Tuning a nanobody against a Rhizobium toxin

The target is the motility quorum-sensing regulator/GCU-specific mRNA interferase toxin from a Rhizobium species. Every structure here is computed, and every verdict on binding comes from those predictions, with nothing measured.

Target sequence: MEKQRPTYDLEAIKLALGSVGTLAMTTSALRDALALGFDRGGIVETIAGMDRRMFYKSMTTFADHRVWQDVYHVPARGMVLYVKFQADVVTEFTVMAFKEK

Starting nanobody: DVQLQASGGGSVQAGGSLRLSCVASQNISSKIVMGWYRQVPGSQRERVALIGDGRTLYAGSVEGRFTISRDNAKNSIYLQMNNLKPEDSAVYYCRAALRRSYWGQGTQVTVSS

Predicted starting complex, target first:
Amino acid sequence: MEKQRPTYDLEAIKLALGSVGTLAMTTSALRDALALGFDRGGIVETIAGMDRRMFYKSMTTFADHRVWQDVYHVPARGMVLYVKFQADVVTEFTVMAFKEK
Amino acid sequence: DVQLQASGGGSVQAGGSLRLSCVASQNISSKIVMGWYRQVPGSQRERVALIGDGRTLYAGSVEGRFTISRDNAKNSIYLQMNNLKPEDSAVYYCRAALRRSYWGQGTQVTVSS
């Protein structure tokens, strides 16, 4: 399922992922970011610079239609990134994807 | 499952103060962002204040007047509201920064001129 409005408050995401010490990412998202030349500090800086106008869509996972993920298209370092976030009741915000669009 | 209960609302004259409390039914990691939102009937809920691990964010309309705080030992967050204005009247809700699932009951704040 898809929708054209964010599921999560972007300012809450930016607050949660606002430092290298609080950055939570999947292994694949971090690997993709590192391959593009973003270290953890660069990822944090990129997230800090996001705004609501970069929002692309919100979508459910294939495995569970109750879990929503917010997708942003983020201009950075001469490219446009596909950045995806997810959270639930007991899990902090997590970067699920950080790759070139 | 974590339950969030907001309380401490009431009626106060403009310029007055109130302190809202939000208690979680079990421990919530200090890394989870929590916050206060408010809603006037017929409007969308608006963000009032957020607290994360060592960081806070306030809506511009309340900055300098409201202070969010967290007491991890009591599984609670608080909103100290000073110099209240009639436009602060709303139902106030607390939330952990999670997917949309449950807002719980809010606590009514009414500020009269």
């Amino acid at each position: 399922m898809e929708k054209q409005r964010p599921t999560y408050d972007l300012e809450a995401i930016k607050l949660a992922l606002g430092s290298v010490g609080t950055l939570a990412m999947t292994t694949s998202a971090l690997r993709d970011a590192l391959a593009l030349g973003f270290d953890r500090g660069g990822i944090v800086e990129t997230i800090a610079g996001m705004d609501r106008r970069m929002f692309y869509k919100s979508m459910t996972t294939f495995a569970d239609h109750r879990v929503w993920q917010d997708v942003y298209h983020v201009p950075a370092r001469g490219m446009v990134l596909y950045v995806k976030f997810q959270a639930d009741v007991v899990t902090e915000f997590t970067v699920m994807a950080f790759k070139e669009k | 499952d974590v339950q969030l209960q907001a309380s401490g609302g009431g009626s106060v004259q403009a310029g007055g103060s109130l302190r809202l409390s939000c208690v979680a039914s079990q421990n919530i990691s200090s890394k989870i962002v929590m916050g206060w939102y408010r809603q006037v009937p017929g409007s969308q809920r608006e963000r009032v204040a957020l607290i994360g691990d060592g960081r806070t964010l306030y809506a511009g309309s309340v900055e300098g007047r409201f202070t969010i705080s967290r007491d991890n030992a009591k599984n609670s967050i608080y909103l100290q509201m000073n110099n209240l204005k009639p436009e602060d009247s709303a139902v106030y809700y607390c939330r952990a920064a999670l997917r949309r699932s449950y807002w719980g009951q809010g606590t009514q704040v009414t500020v009269s001129s």

Residues are numbered sequentially along each chain, without an antibody numbering scheme. The nanobody's V33 (CDR1) and L50 and R55 (CDR2) lie along a target helix carrying E11, A12, L15 and A16. From the framework, Y37 hydrogen bonds to the target's D9 and R47 forms a salt bridge with it. In CDR3, A97, L98 and R99 rest against target loop residues F93, V89 and Y8, respectively.

Each candidate is made from, and compared with, the best design so far, called the template. All mutations are in the nanobody.

Problem: What do V33L in CDR1 and R99Q in CDR3 do together?

Solution: Predicted binding is weaker, and the template stays. V33 sits against the target's A12, L15 and A16, and R99 against its Y8, but the candidate has no reliable pose. Leucine may crowd the helix, though either mutation could be responsible.

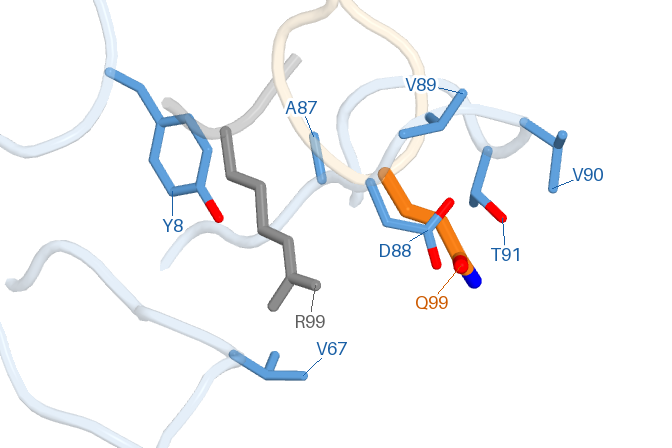
R99Q near target Y8 and V89, with the candidate laid onto the earlier pose (old side chain gray, new orange, target residues blue). Here and below, any dashes link polar atoms that lie close in one sampled model; some don't hold up in repeat predictions, and the text doesn't count them.

Problem: How does the CDR3 pair A97Q and R100N fare?

Solution: Predicted affinity increases, and this becomes the template. A97 meets only the target's F93, whereas glutamine also reaches A12 and hydrogen bonds to the backbone of D9. Position 100 remains peripheral, moving from target T7 toward R66 and W68. Q97 looks the likelier contributor, although the pair is not separated. Meanwhile, the nanobody's V33 trades target L15 for F93.

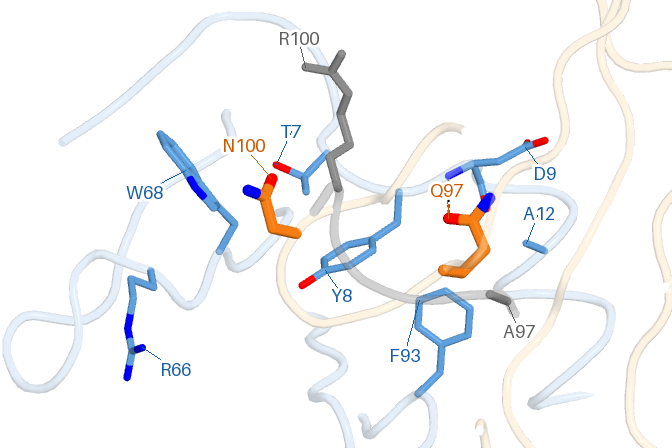
A97Q and R100N with target T7, D9, A12, R66, W68 and F93.

Problem: What follows from V33N with R95D in CDR3?

Solution: The candidate is far less likely to bind, by the model, and no dependable pose emerges. Asparagine puts a polar group where valine meets the target's nonpolar A12, A16 and F93. Aspartate reverses the charge of a residue that hydrogen bonds to the target's T7 backbone. Either could be costly.

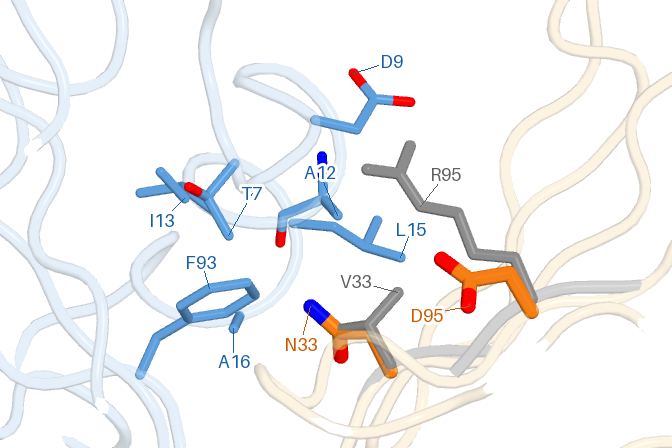
V33N and R95D, laid onto the earlier pose, near target T7, A12, A16 and F93.

Problem: What about V33A alone?

Solution: It is predicted to be strongly deleterious, leaving the pose uncertain. Alanine is still nonpolar, so the inference is that valine's branched bulk is needed to fill the space beside the target's A12, A16 and F93.

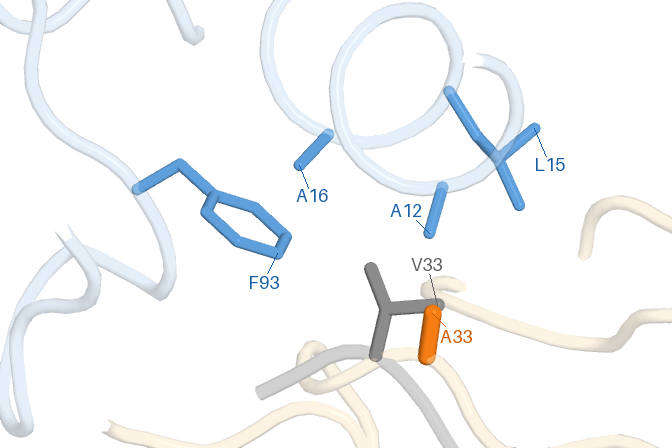
V33A beside target A12, L15, A16 and F93.

Problem: How do L57E in CDR2 and S101D in CDR3 affect the design?

Solution: Predicted affinity decreases sharply, and the model cannot place the nanobody with confidence. L57 grazes the target's E11 and L15, while S101 hydrogen bonds to its T7 backbone. Both mutations add negative charge near a stretch that already carries target D9 and E11, so repulsion is plausible.

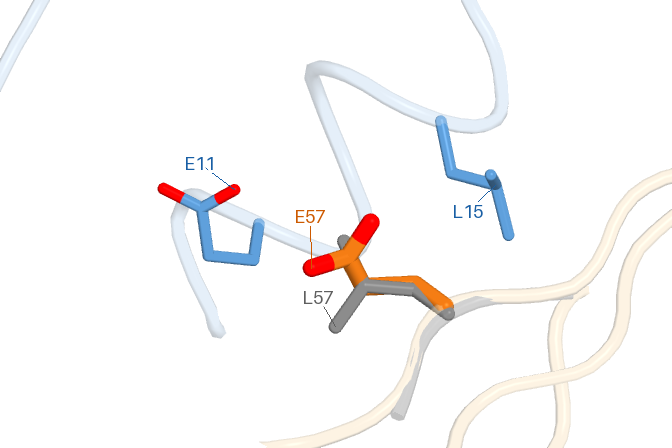
L57E near target E11 and L15.

Problem: What does S101D do by itself?

Solution: Predicted binding is again much weaker, so this mutation is enough for a large drop without L57E. Aspartate loses serine's hydrogen bond to the target's T7 backbone and finds no stable partner. The nanobody's R95 also loses its bond there. A carboxylate normally cannot donate a hydrogen bond as serine does, which may explain the cost.

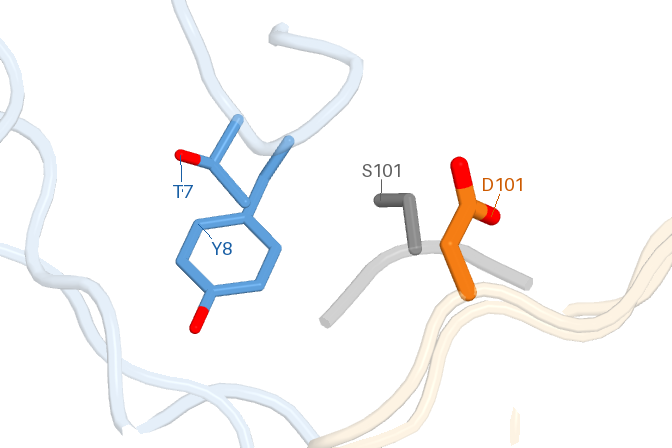
S101D near target T7 and Y8.

Problem: What is the effect of R99S in CDR3?

Solution: The mutation is predicted to strengthen binding and joins the template. By this stage R99 forms salt bridges with the target's D64 and D88, but also lies close to its positively charged R66. Serine gives up the bridges, hydrogen bonds to target Y8 and the W68 backbone, and nestles against V67 and W68. A close polar fit without the repulsion apparently outweighs the lost charge pairs.

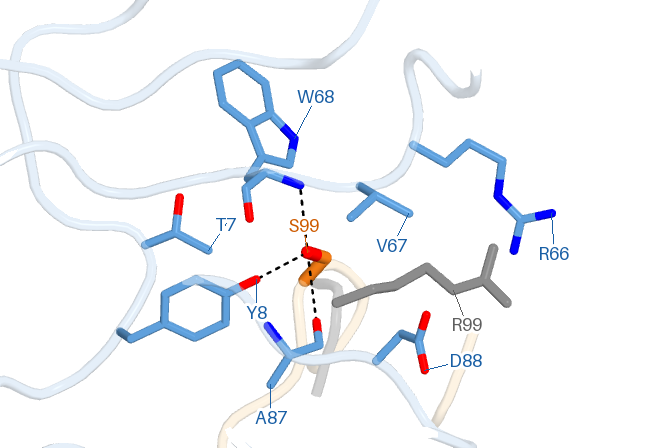
R99S among target Y8, R66, V67, W68 and D88.

Problem: How does R55K in CDR2 combine with Q97F in CDR3?

Solution: The pair is predicted to weaken binding greatly, with no trustworthy pose. R55 hydrogen bonds to the target's L15 backbone, and Q97 to its D9 backbone. Lysine keeps the charge with different geometry, while phenylalanine adds bulk and has no side-chain hydrogen-bonding group. The ring is a reasonable suspect, but is not tested alone.

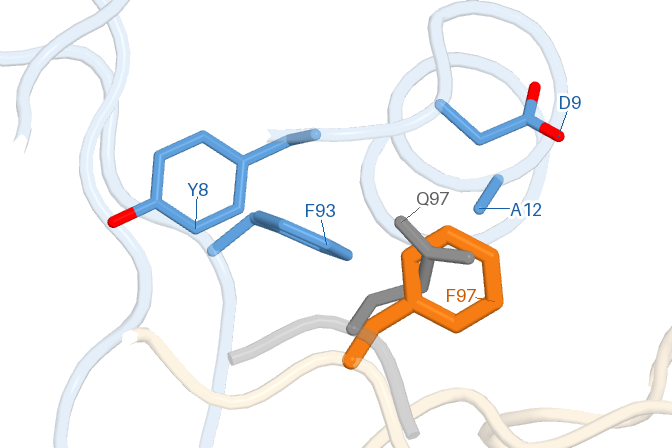
Q97F near target Y8, D9, A12 and F93.

Problem: What happens with R55Q and, in CDR3, L98V?

Solution: This candidate is more likely to bind, by the model, and takes over as the template. Q55 still touches the target's L15, but loses the backbone bond and the contact with G18. V98 keeps leucine's contacts with target D88 and V89, and the neighboring S99 gains a backbone-to-backbone hydrogen bond with target A87. Valine may help seat the loop, though the credit cannot be divided.

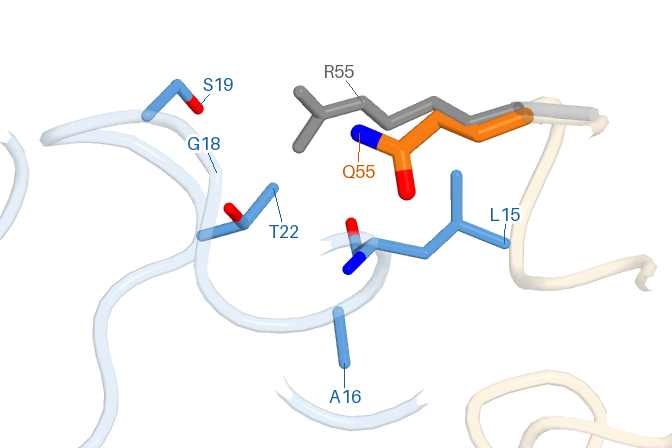
R55Q near target L15, A16 and G18.

Problem: What does G52V in CDR2 do?

Solution: It is predicted to be neutral, so the template keeps glycine. Glycine hardly reaches the target's L15, while valine presses against it, joined by the nanobody's L50 and L57. The contacts do not explain why this extra packing brings no clear gain.

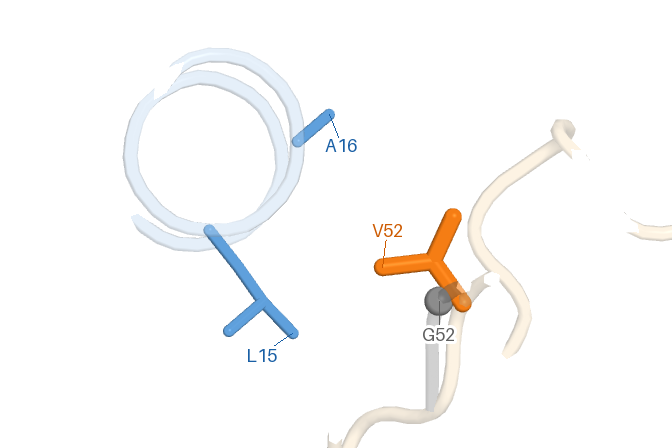
G52V beside target L15 and A16.

Problem: What comes of V98L and S99R, which restore the starting residues?

Solution: Predicted affinity decreases steeply. L98 holds the target's V89 but not D88. R99 loses serine's hydrogen bonds to target Y8, W68 and A87, and again sits by the like-charged R66. CDR1 also loses its contacts with target V89. This agrees with the earlier R99S result, although leucine may share the cost.

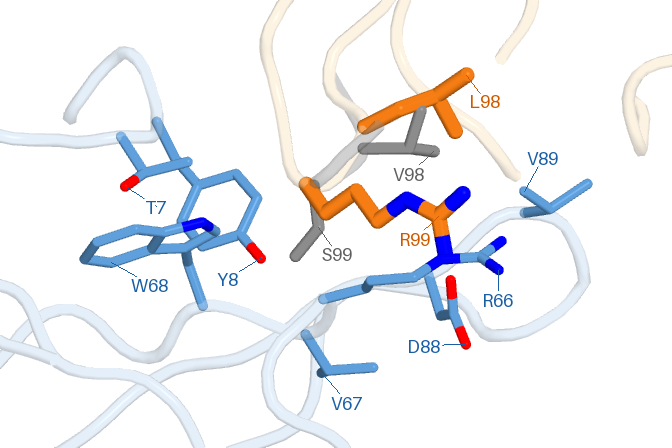
V98L and S99R near target Y8, R66, W68, D88 and V89.

Problem: How does G52V fare alongside Q55R?

Solution: The combination is predicted to be beneficial, and both mutations enter the template. V52 closes onto the target's L15, as does the nanobody's L57. Where glutamine only leans on L15, arginine hydrogen bonds to the target backbone at L15 and A16 and reaches T22. Since G52V alone is predicted to be neutral, the gain seems to need arginine, perhaps helped by valine. R55Q may therefore have been a passenger in the earlier improvement.

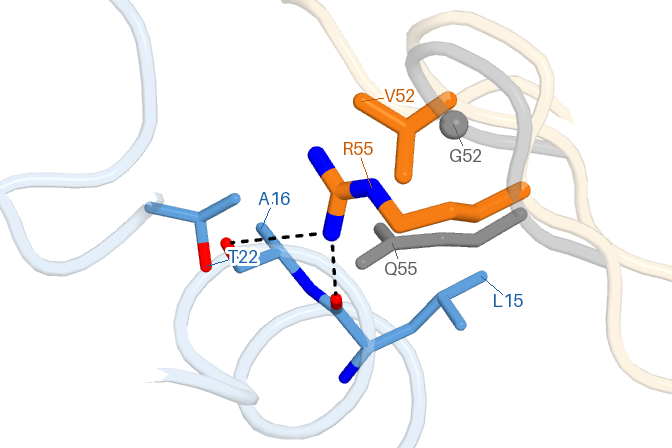
G52V and Q55R with target L15, A16 and T22.

Problem: What do L50I and T56N do in CDR2?

Solution: Predicted binding is far weaker. Isoleucine keeps leucine's contacts with the target's A12 and L15 but loses E11, and the nanobody's L57 comes away from L15. Position 56 only brushes that target residue either way. Isoleucine's different branching may fit the helix poorly, but these modest changes do not fully explain so large a drop.

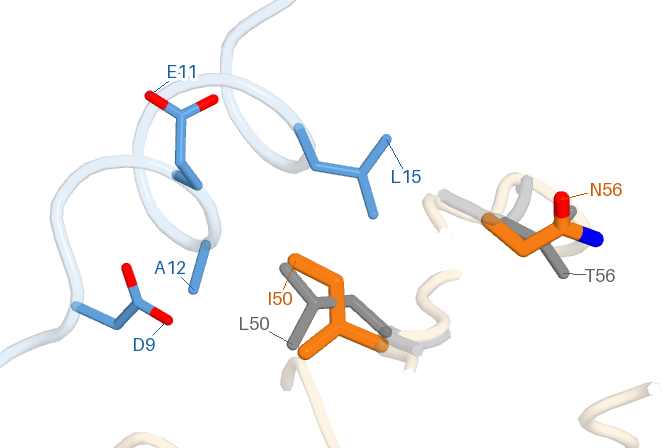
L50I and T56N near target E11, A12 and L15.

Problem: What is the result of L50H with Q97N?

Solution: The model rates this candidate much less likely to bind and finds no convincing pose. Histidine brings a polar ring to where leucine covers the target's E11, A12 and L15. Asparagine keeps glutamine's amide but may be too short to reach the target's D9 backbone. Their separate effects are unknown.

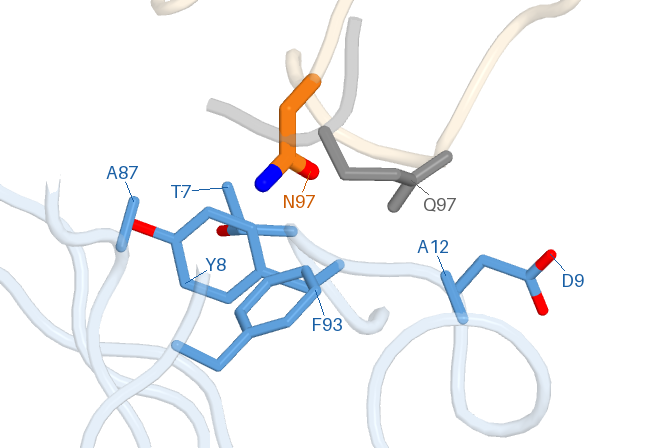
Q97N near target D9, A12 and F93.

Problem: How do V98F and S99T perform in CDR3?

Solution: They are predicted to weaken binding. F98 adds the target's A87 to valine's contacts with D88 and V89, but T99 makes no lasting contact, losing serine's bonds to target Y8 and W68. Threonine's extra methyl may not fit, or the neighboring ring may displace it.

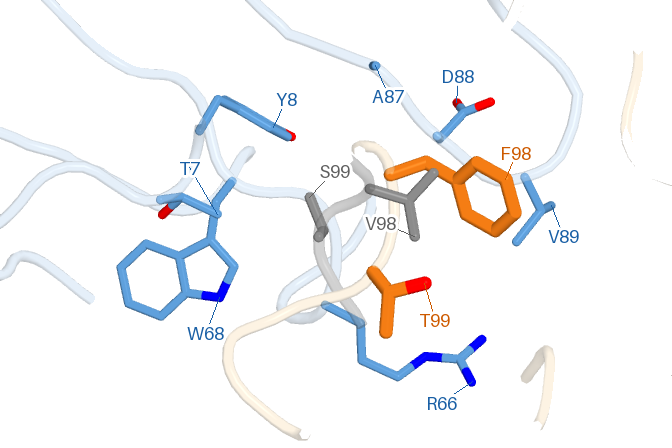
V98F and S99T near target Y8, W68, A87, D88 and V89.

Problem: What does Q97G do on its own?

Solution: Predicted affinity decreases greatly, and the pose shifts. Glutamine's hold on the target's D9, A12 and F93 gives way to a faint contact with E92, and the nanobody's V33 leaves target A12 and F93. Q97 appears to anchor the arrangement. Since the starting design manages with alanine, glycine's flexibility may add to the cost.

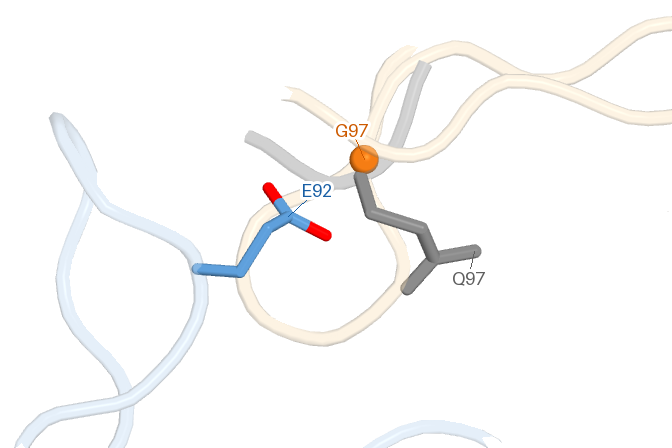
Q97G near target E92, with the old nanobody laid onto the new pose.

The best design overall is the template produced by G52V with Q55R. It differs from the start by G52V, A97Q, L98V, R99S and R100N. Its predicted binding is much stronger, and its modelled interface is confident.

Final nanobody: DVQLQASGGGSVQAGGSLRLSCVASQNISSKIVMGWYRQVPGSQRERVALIVDGRTLYAGSVEGRFTISRDNAKNSIYLQMNNLKPEDSAVYYCRAQVSNSYWGQGTQVTVSS

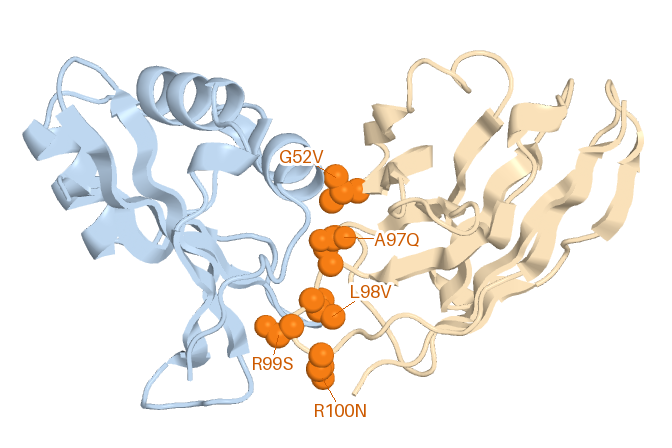
The final complex, with the target pale blue, the nanobody pale orange and side chains that differ from the start as orange spheres.

On this target, the predictions favor close nonpolar packing combined with well-placed hydrogen bonds, many of them to backbone. Along the target's helix, they favor valine at nanobody position 33 against A12 and F93, and L50, V52 and L57 around L15, with R55 bonding to the helix backbone. The framework's Y37 and R47 hold target D9 in both the starting and final designs, though neither is varied.

In CDR3, the predictions favor glutamine at 97 to reach the target's D9 backbone, a compact valine at 98 against its D88 and V89, and a small serine at 99 bonding to its Y8 and W68. They disfavor shrinking V33, glycine at 97, aspartate at 101, and arginine at 99 beside the target's R66. Other replacements at 33, 50 and 97, and bulkier residues at 98 and 99, also fare poorly, but that evidence comes only from paired mutations.